The target is chromatin modification-related protein EAF3 from Saccharomyces cerevisiae.

Target sequence: GHMVDLEQEFALGGRVLAFHGPLMYEAKILKIWDPSSKMYTSIPNDKPGGSSQATKEIKPQKLGEDESIPEEIINGKSFFIHYQGWKSSWDEWVGYDRIRAYNEENIAMKKRLANEAGSTGSAPATGGVKKPHRYR

Starting minibinder sequence: NEIIELLEEIDKILLNAKEILKSTFRRIEKSSKDEELVERLRREADKIHAIIIEAAPEVHEAMQELQ

Folding the sequences together gives this model.
């Protein structure tokens, strides 16, 4: 039902966490693929040409010739995502196995995974204390 | 401006490395029947992926700070 889907609903324009390798990154959903219809929907565009009411609402579209969805996920619901802070050349299609709701639990998991990856191989071998270099 | 150009070069290198790693490993998975070897190589590929993916947002953040 609709109530069950609110927390796990992945909507156009929605913020999510997505796996890229062993870590998760904040991302935004740009397109959603429906495997039954073999079409996707996209975030509505705003354009100033002529009439401002010429906008197309969210309408299904076919994949373009330069678009492809990996075979591993095309038979399921799939999401074309933009990783926040990255160039759009990194945008890509992912499936449910790589996407997670943007909530406190998953944000904590993202931080835990990043911390574990930075600690691979036990304690750092540096002679000095790790310094916060980013902001002085 | 020189630093921004270097950062853009690094971003292109990271994206290319990700794509090459992904395509190469798919070929390994399709070509090999040794599941234990493939799984070991997958774990190493994931480590490389993590480095690439952790670096990309840092590069983009640095470019934004220099604008």
């Amino acid at each position: 039902g609709h109530m069950v889907d609110l927390e796990q609903e992945f909507a156009l324009g929605g913020r999510v966490l997505a796996f890229h390798g062993p870590l998760m990154y904040e991302a935004k959903i740009l397109k959603i693929w429906d495997p039954s219809s073999k079409m996707y929907t996209s975030i509505p565009n705003d354009k100033p040409g002529g009439s401002s009411q010429a906008t197309k609402e969210i309408k299904p579209q076919k994949l373009g010739e330069d678009e492809s969805i990996p075979e591993e996920i095309i038979n399921g619901k799939s999401f074309f995502i933009h990783y926040q802070g990255w160039k759009s050349s990194w945008d890509e299609w992912v499936g449910y196995d790589r996407i997670r709701a943007y909530n406190e639990e998953n944000i904590a998991m993202k931080k835990r995974l990043a911390n574990e990856a930075g600690s691979t191989g036990s304690a750092p071998a540096t002679g000095g204390v790790k310094k916060p270099h980013r902001y002085r | 401006n020189e630093i921004i150009e270097l950062l853009e070069e690094i971003d292109k290198i990271l994206l290319n490395a990700k794509e090459i790693l992904k395509s190469t490993f798919r070929r390994i998975e399709k070509s090999s029947k040794d599941e234990e070897l493939v799984e070991r190589l997958r774990r190493e590929a994931d480590k490389i992926h993590a480095i690439i993916i952790e670096a990309a947002p840092e590069v983009h953040e640095a470019m934004q700070e220099l604008q």

All structures here, and the direction of every change in binding, are computational predictions that no measurement has confirmed.

## Variant 1: position 11

Asp11 to Glu, in the binder's first helix, is a predicted loss, and the starting design remains the working design. Asp11 lies against target Lys87, forms a salt bridge with it and hydrogen-bonds to target Trp90. With Glu, the model cannot place the binder with confidence. The charge is unchanged, so the extra methylene probably carries the carboxylate beyond the spot where it suits both partners.

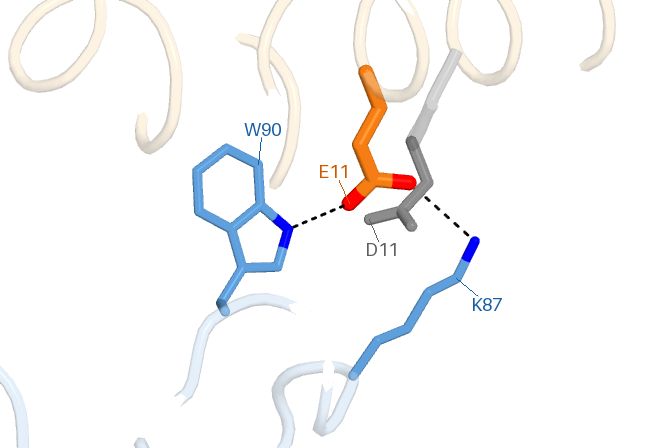
Asp11 to Glu beside target Lys87 and Trp90, with the old side chain in gray, the new one in orange and target residues in blue. These views use one predicted model apiece and draw its polar contacts as dashes; the description keeps to bonds found in a majority of the models.

## Variant 2: positions 14, 26, 63 and 65

Combining Leu14 to Tyr, Arg26 to Gln, Met63 to Phe and Glu65 to Gln gives a variant that underperforms in silico and is set aside. In the working design, Leu14 rests on target Trp90 and Met63 on target Lys87, while Arg26 only grazes target Glu72 and Glu65 has no lasting partner. No reliable complex emerges for the variant. Rigid rings may fit poorly where aliphatic side chains sat, but no substitution can be blamed individually.

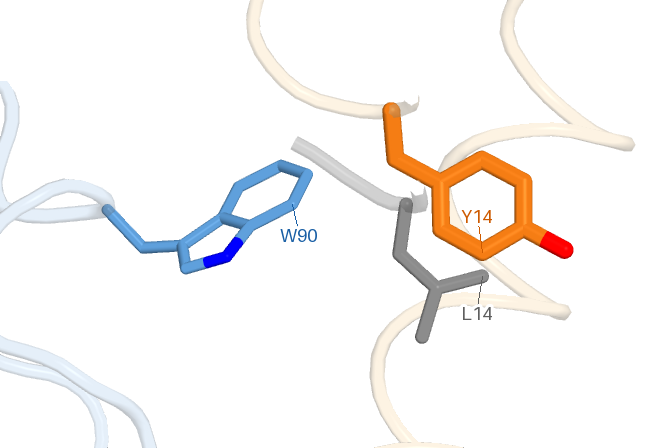
Leu14 to Tyr beside target Trp90.

## Variant 3: position 57

Pro57 to Asp, in the binder's second helix, is a large predicted gain and becomes the working design. Pro57 touches target Trp86, whereas Asp57 reaches target Tyr25 as well. Binder Asp11 and His60 also settle against target Trp90, although binder Lys18 loses target His20 and binder Glu54 loses target Leu23.

Proline has no backbone NH and tends to bend a helix, so removing it may help this stretch sit against the target's aromatic residues. The small carboxylate may also suit the polar edges of those rings.

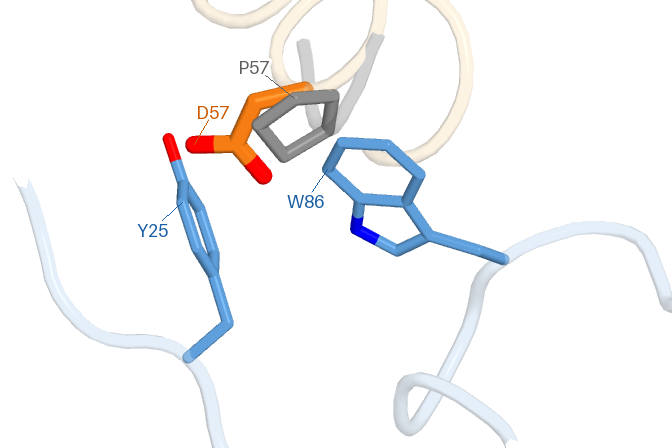
Pro57 to Asp with target Tyr25 and Trp86, the old binder laid onto the new pose.

## Variant 4: positions 22, 26, 50 and 56

With Lys22 to Arg, Arg26 to Ile, Ala50 to Lys and Ala56 to Ser, the binder is expected to be much weaker, so none is kept. Lys22 only brushes target Pro70, but Arg26 now has a salt bridge to target Glu72. Ala50 sits against target Pro22, and Ala56 against target Trp86 and Trp90. The variant's placement is uncertain. Losing the charge pair, crowding the proline and putting a hydroxyl against the tryptophans could each contribute.

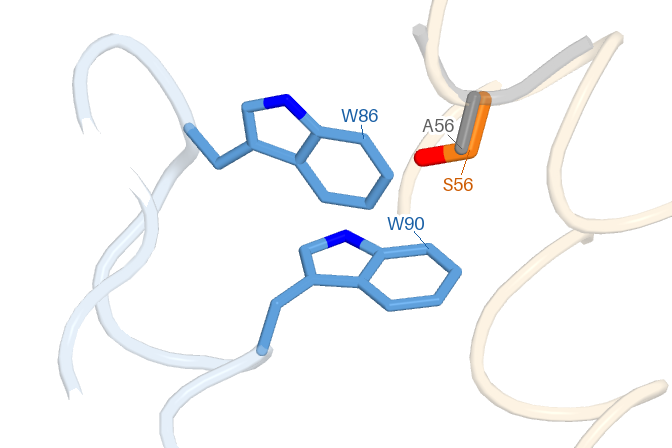
Ala56 to Ser with target Trp86 and Trp90, the variant laid onto the earlier design's pose.

## Variant 5: positions 8, 15, 53 and 63

The variant carrying Glu8 to Leu, Leu15 to Ala, Ile53 to Ala and Met63 to Tyr scores far below the working design and is dropped. Glu8 had paired with target Lys87, which Met63 also touched. Leu15 had covered target Ser89 and Trp90, and Ile53 had spanned target His20, Tyr25 and Trp90. The model finds no convincing way to dock the variant. Stripping nonpolar surface from around Trp90 while removing a salt bridge is a plausible cause, though the effects cannot be separated.

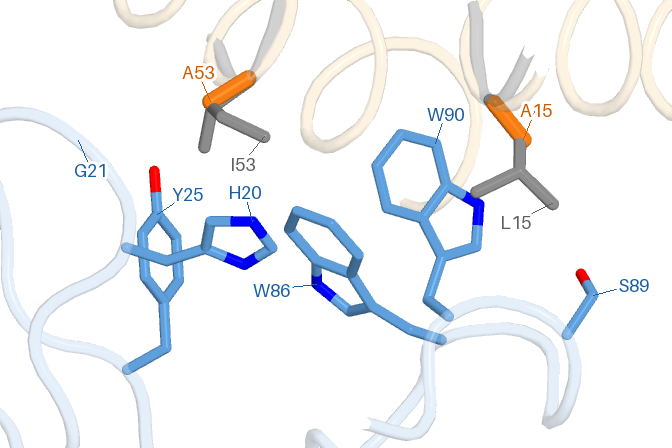
Ile53 to Ala and Leu15 to Ala with target His20, Gly21, Tyr25, Trp86, Ser89 and Trp90, the variant laid onto the earlier design's pose.

## Variant 6: position 56

Ala56 to Ile makes the binder far less likely to bind, by the model, and Ala stays. Its methyl group nestles against target Trp86 and Trp90, whereas Ile yields no dependable complex. Ile is more hydrophobic, but its branched side chain probably holds the helix away from the rings. Together with the variant containing Ser56, this suggests a site for something both small and nonpolar.

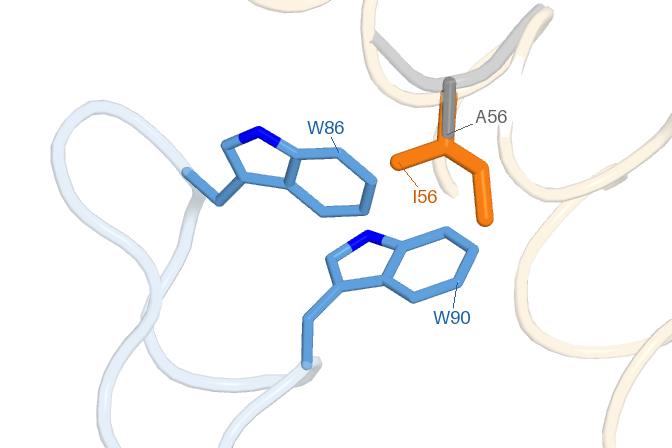
Ala56 to Ile with target Trp86 and Trp90, the variant laid onto the earlier design's pose.

## Variant 7: positions 6, 16, 26 and 58

Leu6 to Ala, Asn16 to Ser, Arg26 to Tyr and Glu58 to Pro together underperform in silico, leaving the working design unchanged. Tyr26 trades the salt bridge to target Glu72 for packing and a hydrogen bond with target Glu71, and the other substituted positions stay clear of the target. Binder Lys18 regains its hydrogen bond to target His20 and binder Gln64 meets target Gly85, but binder Glu29 comes close to the like-charged target Glu72. Poorer electrostatics or a proline-distorted helix could outweigh the new contacts.

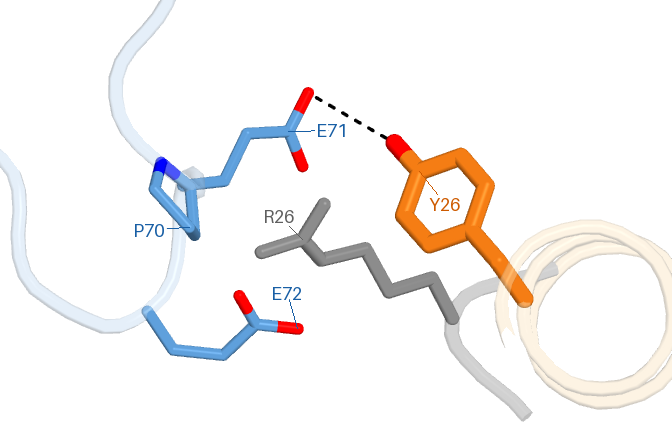
Arg26 to Tyr near target Pro70, Glu71 and Glu72.

## Variant 8: position 53

Ile53 to Leu is expected to give a weaker binder and is not adopted. Ile53 contacts target His20, Tyr25 and Trp90, while Leu keeps only His20. The binder shifts on the target, and its Glu8 comes to lie against target Lys87. These side chains are isomers, so shape appears to matter here: branching next to the backbone seems to fill the space among the rings better.

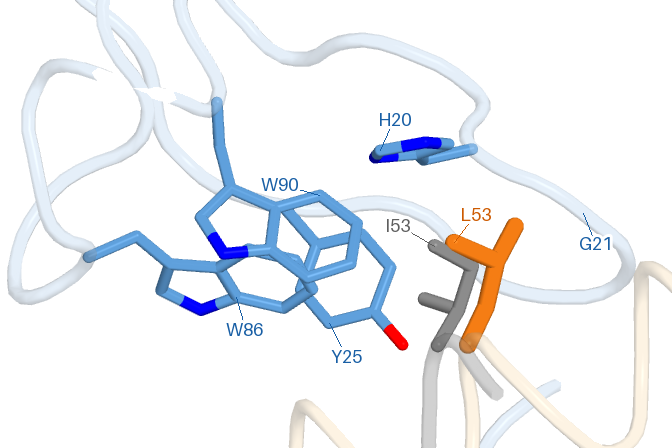
Ile53 to Leu among target His20, Gly21, Tyr25, Trp86 and Trp90.

## Variant 9: position 15

Leu15 to Glu brings a large predicted loss, so Leu is retained. Leu15 lies across target Ser89 and Trp90, and with Glu the model no longer settles on a binding position. The substitution removes nonpolar cover from the tryptophan and may force a charge into a partly buried site. A need for that cover would also fit the variant containing Ala15.

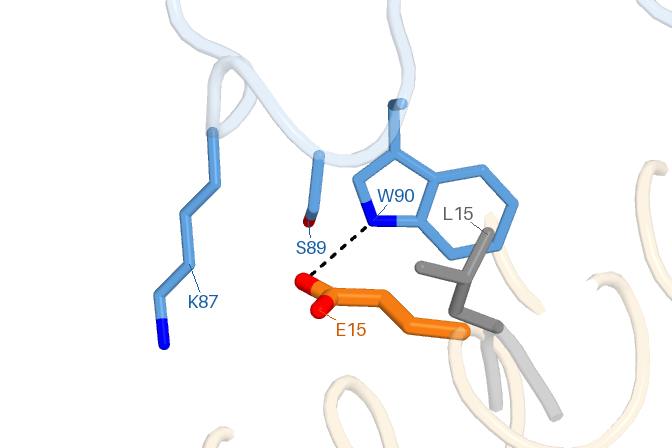
Leu15 to Glu near target Lys87, Ser89 and Trp90.

## Variant 10: position 22

Lys22 to Trp outperforms the working design in silico and takes its place. Lys22 makes only glancing contact with target Pro70, whereas Trp22 lies against Tyr135, near the target's C-terminus. Binder Arg42 also gains packing with target Arg134 and a hydrogen bond to the backbone of Tyr135. The broad indole probably gives this tail a surface to settle on, extending the interface.

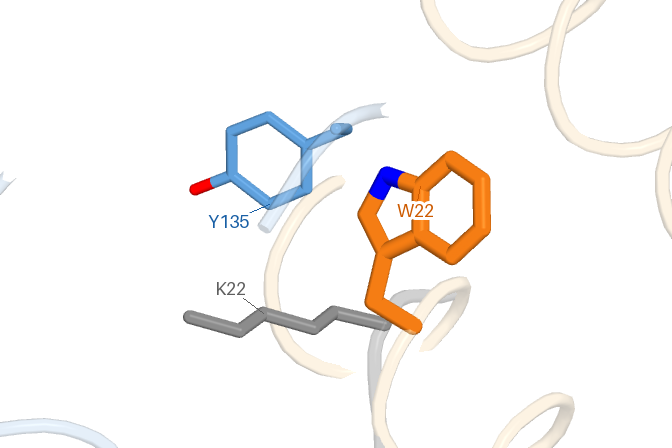
Lys22 to Trp with target Tyr135, the old binder laid onto the new pose.

## Variant 11: positions 29, 57, 60 and 63

Glu29 to Tyr, Asp57 to Glu, His60 to Leu and Met63 to Arg jointly score below the working design and are not carried forward. Position 29 stays off the target. Glu57 keeps target Tyr25 and Trp86 and adds a hydrogen bond to Tyr25. Leu60 keeps Trp86 but exchanges target Trp90 for Gly85, and Arg63 touches target Lys87 as Met did, now with a like charge.

Binder Lys18 lets go of target Trp90 and Tyr135 and bonds to His20, while binder Lys30 pairs with target Glu71. Thinner coverage of Trp90 may be the cost, though no substitution is isolated.

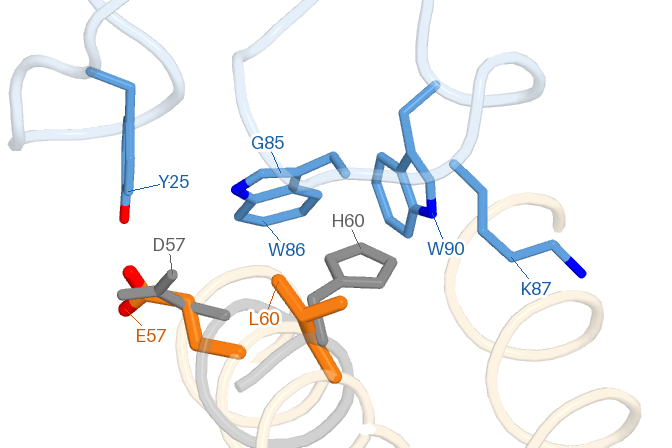
Asp57 to Glu and His60 to Leu with target Tyr25, Gly85, Trp86, Lys87 and Trp90.

## Variant 12: position 30

Lys30 to Arg scores about level with the working design, which keeps Lys. Neither side chain makes persistent contact with the target. Exchanging one positive residue for another away from the interface would be expected to matter little.

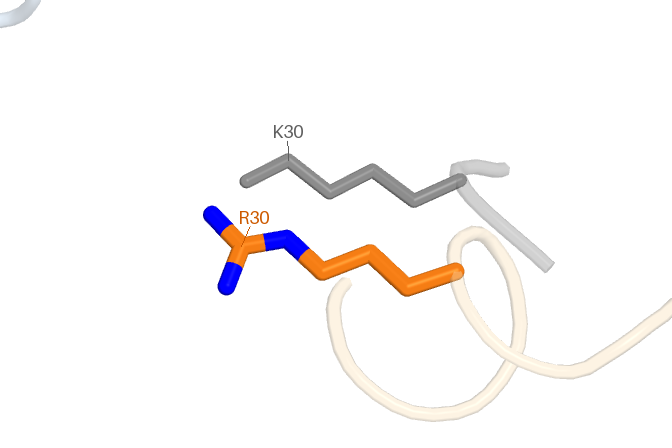
Lys30 to Arg, with no target residue close enough to be drawn.

## Variant 13: positions 11, 29, 43 and 61

With Asp11 to Ser, Glu29 to Lys, Arg43 to Glu and Glu61 to Lys, the variant is expected to be a stronger binder, and all four enter the working design. Ser11 keeps the hydrogen bond to target Trp90 but gives up packing against it. Glu43 just reaches target Arg134, and positions 29 and 61 remain out of contact.

Elsewhere in the binder, Asp46 gains a salt bridge to target Arg134, Glu54 returns to target Leu23 and His60 hydrogen-bonds to the backbone of target Lys87, while Ile53 loses touch with target Trp86. A more negative surface near Arg134 may help, as may a short hydrogen-bonding residue at 11, but the credit belongs to the set.

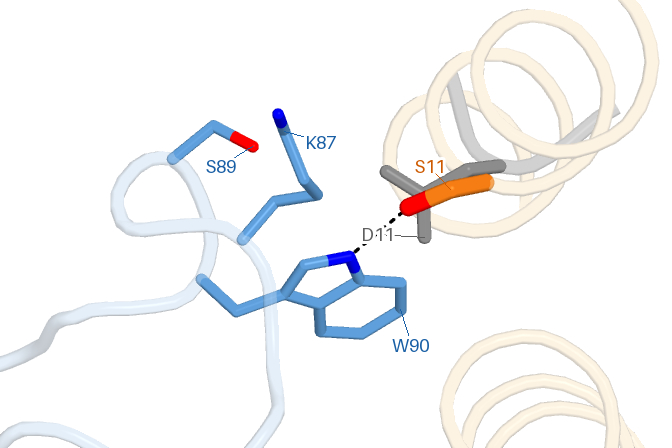
Asp11 to Ser near target Lys87, Ser89 and Trp90.

## Variant 14: position 60

His60 to Met is less likely to bind, by the model, so His stays. Met still lies against target Trp86 and Trp90 but lacks the hydrogen bond to the backbone of target Lys87. Binder Asp57 also loses its hydrogen bond to Trp86 and binder Glu54 leaves target Leu23, although binder Gln64 bonds to the backbone of target Gly85. Histidine seems to offer both packing and a well-placed polar group, a pairing that Met and Leu cannot supply.

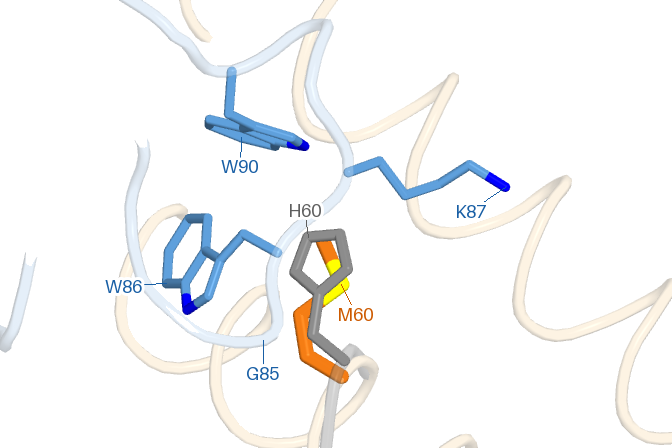
His60 to Met with target Gly85, Trp86, Lys87 and Trp90.

## Variant 15: position 42

Arg42 to Tyr is a predicted loss and is left out. Tyr preserves the packing with target Arg134 and the hydrogen bond to the backbone of target Tyr135, and it removes a close approach of positive charges. However, binder Asp46 loses its salt bridge to Arg134, and binder His49 loses its packing and hydrogen bond with target His20. These indirect losses may outweigh any relief from repulsion.

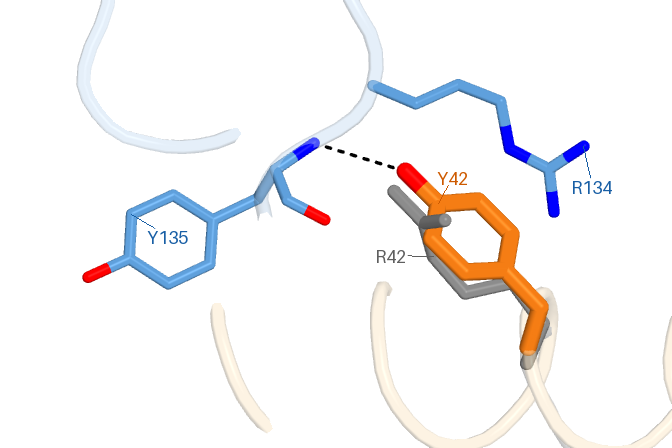
Arg42 to Tyr beside target Arg134 and Tyr135.

## Variant 16: positions 53, 57, 60 and 64

Ile53 to Thr, Asp57 to Trp, His60 to Tyr and Gln64 to His together underperform by a wide margin in silico, and the working design stands. Ile53, Asp57 and His60 had covered target His20, Tyr25, Trp86 and Trp90 between them, with hydrogen bonds to Trp86 and the backbone of target Lys87. Gln64 had only skimmed target Gly85. No trustworthy pose is found for the variant. Larger rings may crowd this face while Thr supplies less nonpolar surface, but their separate effects are unknown.

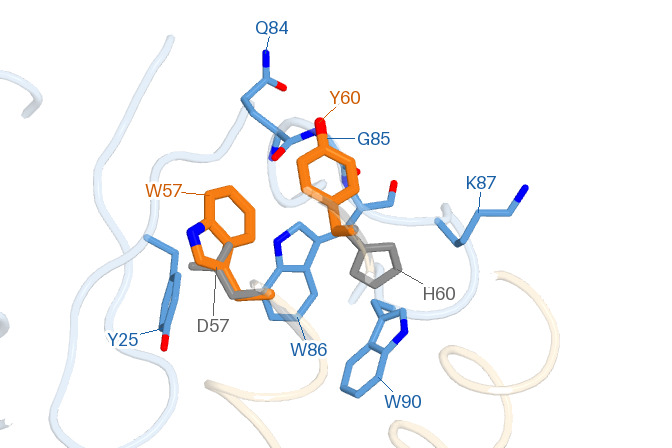
His60 to Tyr and Asp57 to Trp with target Tyr25, Gln84, Gly85, Trp86, Lys87 and Trp90, the variant laid onto the earlier design's pose.

## The final design

The best design overall is variant 13, which carries Asp11 to Ser, Lys22 to Trp, Glu29 to Lys, Arg43 to Glu, Pro57 to Asp and Glu61 to Lys. It is expected to be a much stronger binder than the starting design, and its interface is modelled with confidence.

Final sequence: NEIIELLEEISKILLNAKEILWSTFRRIKKSSKDEELVERLREEADKIHAIIIEAADEVHKAMQELQ

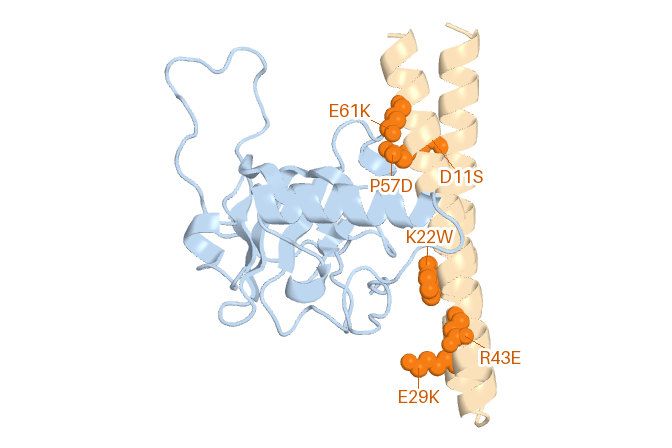
The whole final complex, with the target in pale blue, the binder in pale orange and side chains that differ from the start as orange spheres.

## What the predictions favor

The predictions favor a close fit around target Trp86 and Trp90 and the neighboring His20 and Tyr25. On the binder, this means leucines at 14 and 15, the branched shape of Ile at 53 and the small nonpolar Ala at 56. Compact polar residues complete the patch: Ser11 hydrogen-bonds to Trp90, Asp57 to Trp86 and His60 to the backbone of target Lys87.

Around this core, binder Glu8 pairs with target Lys87 and binder Lys18 with target Glu92, while binder Ala50 and Glu54 rest against target Pro22 and Leu23. The target's tail offers a further site, where binder Trp22 and His49 meet Tyr135, binder Glu39 and Asp46 pair with Arg134, and binder Arg42 is preferred to Tyr despite its charge.

The predictions argue against proline at 57, bulk at 56, a carboxylate at 15 and a residue unable to match histidine's hydrogen bond at 60. Even conservative substitutions, such as Asp11 to Glu and Ile53 to Leu, are disfavored where the fit appears tight.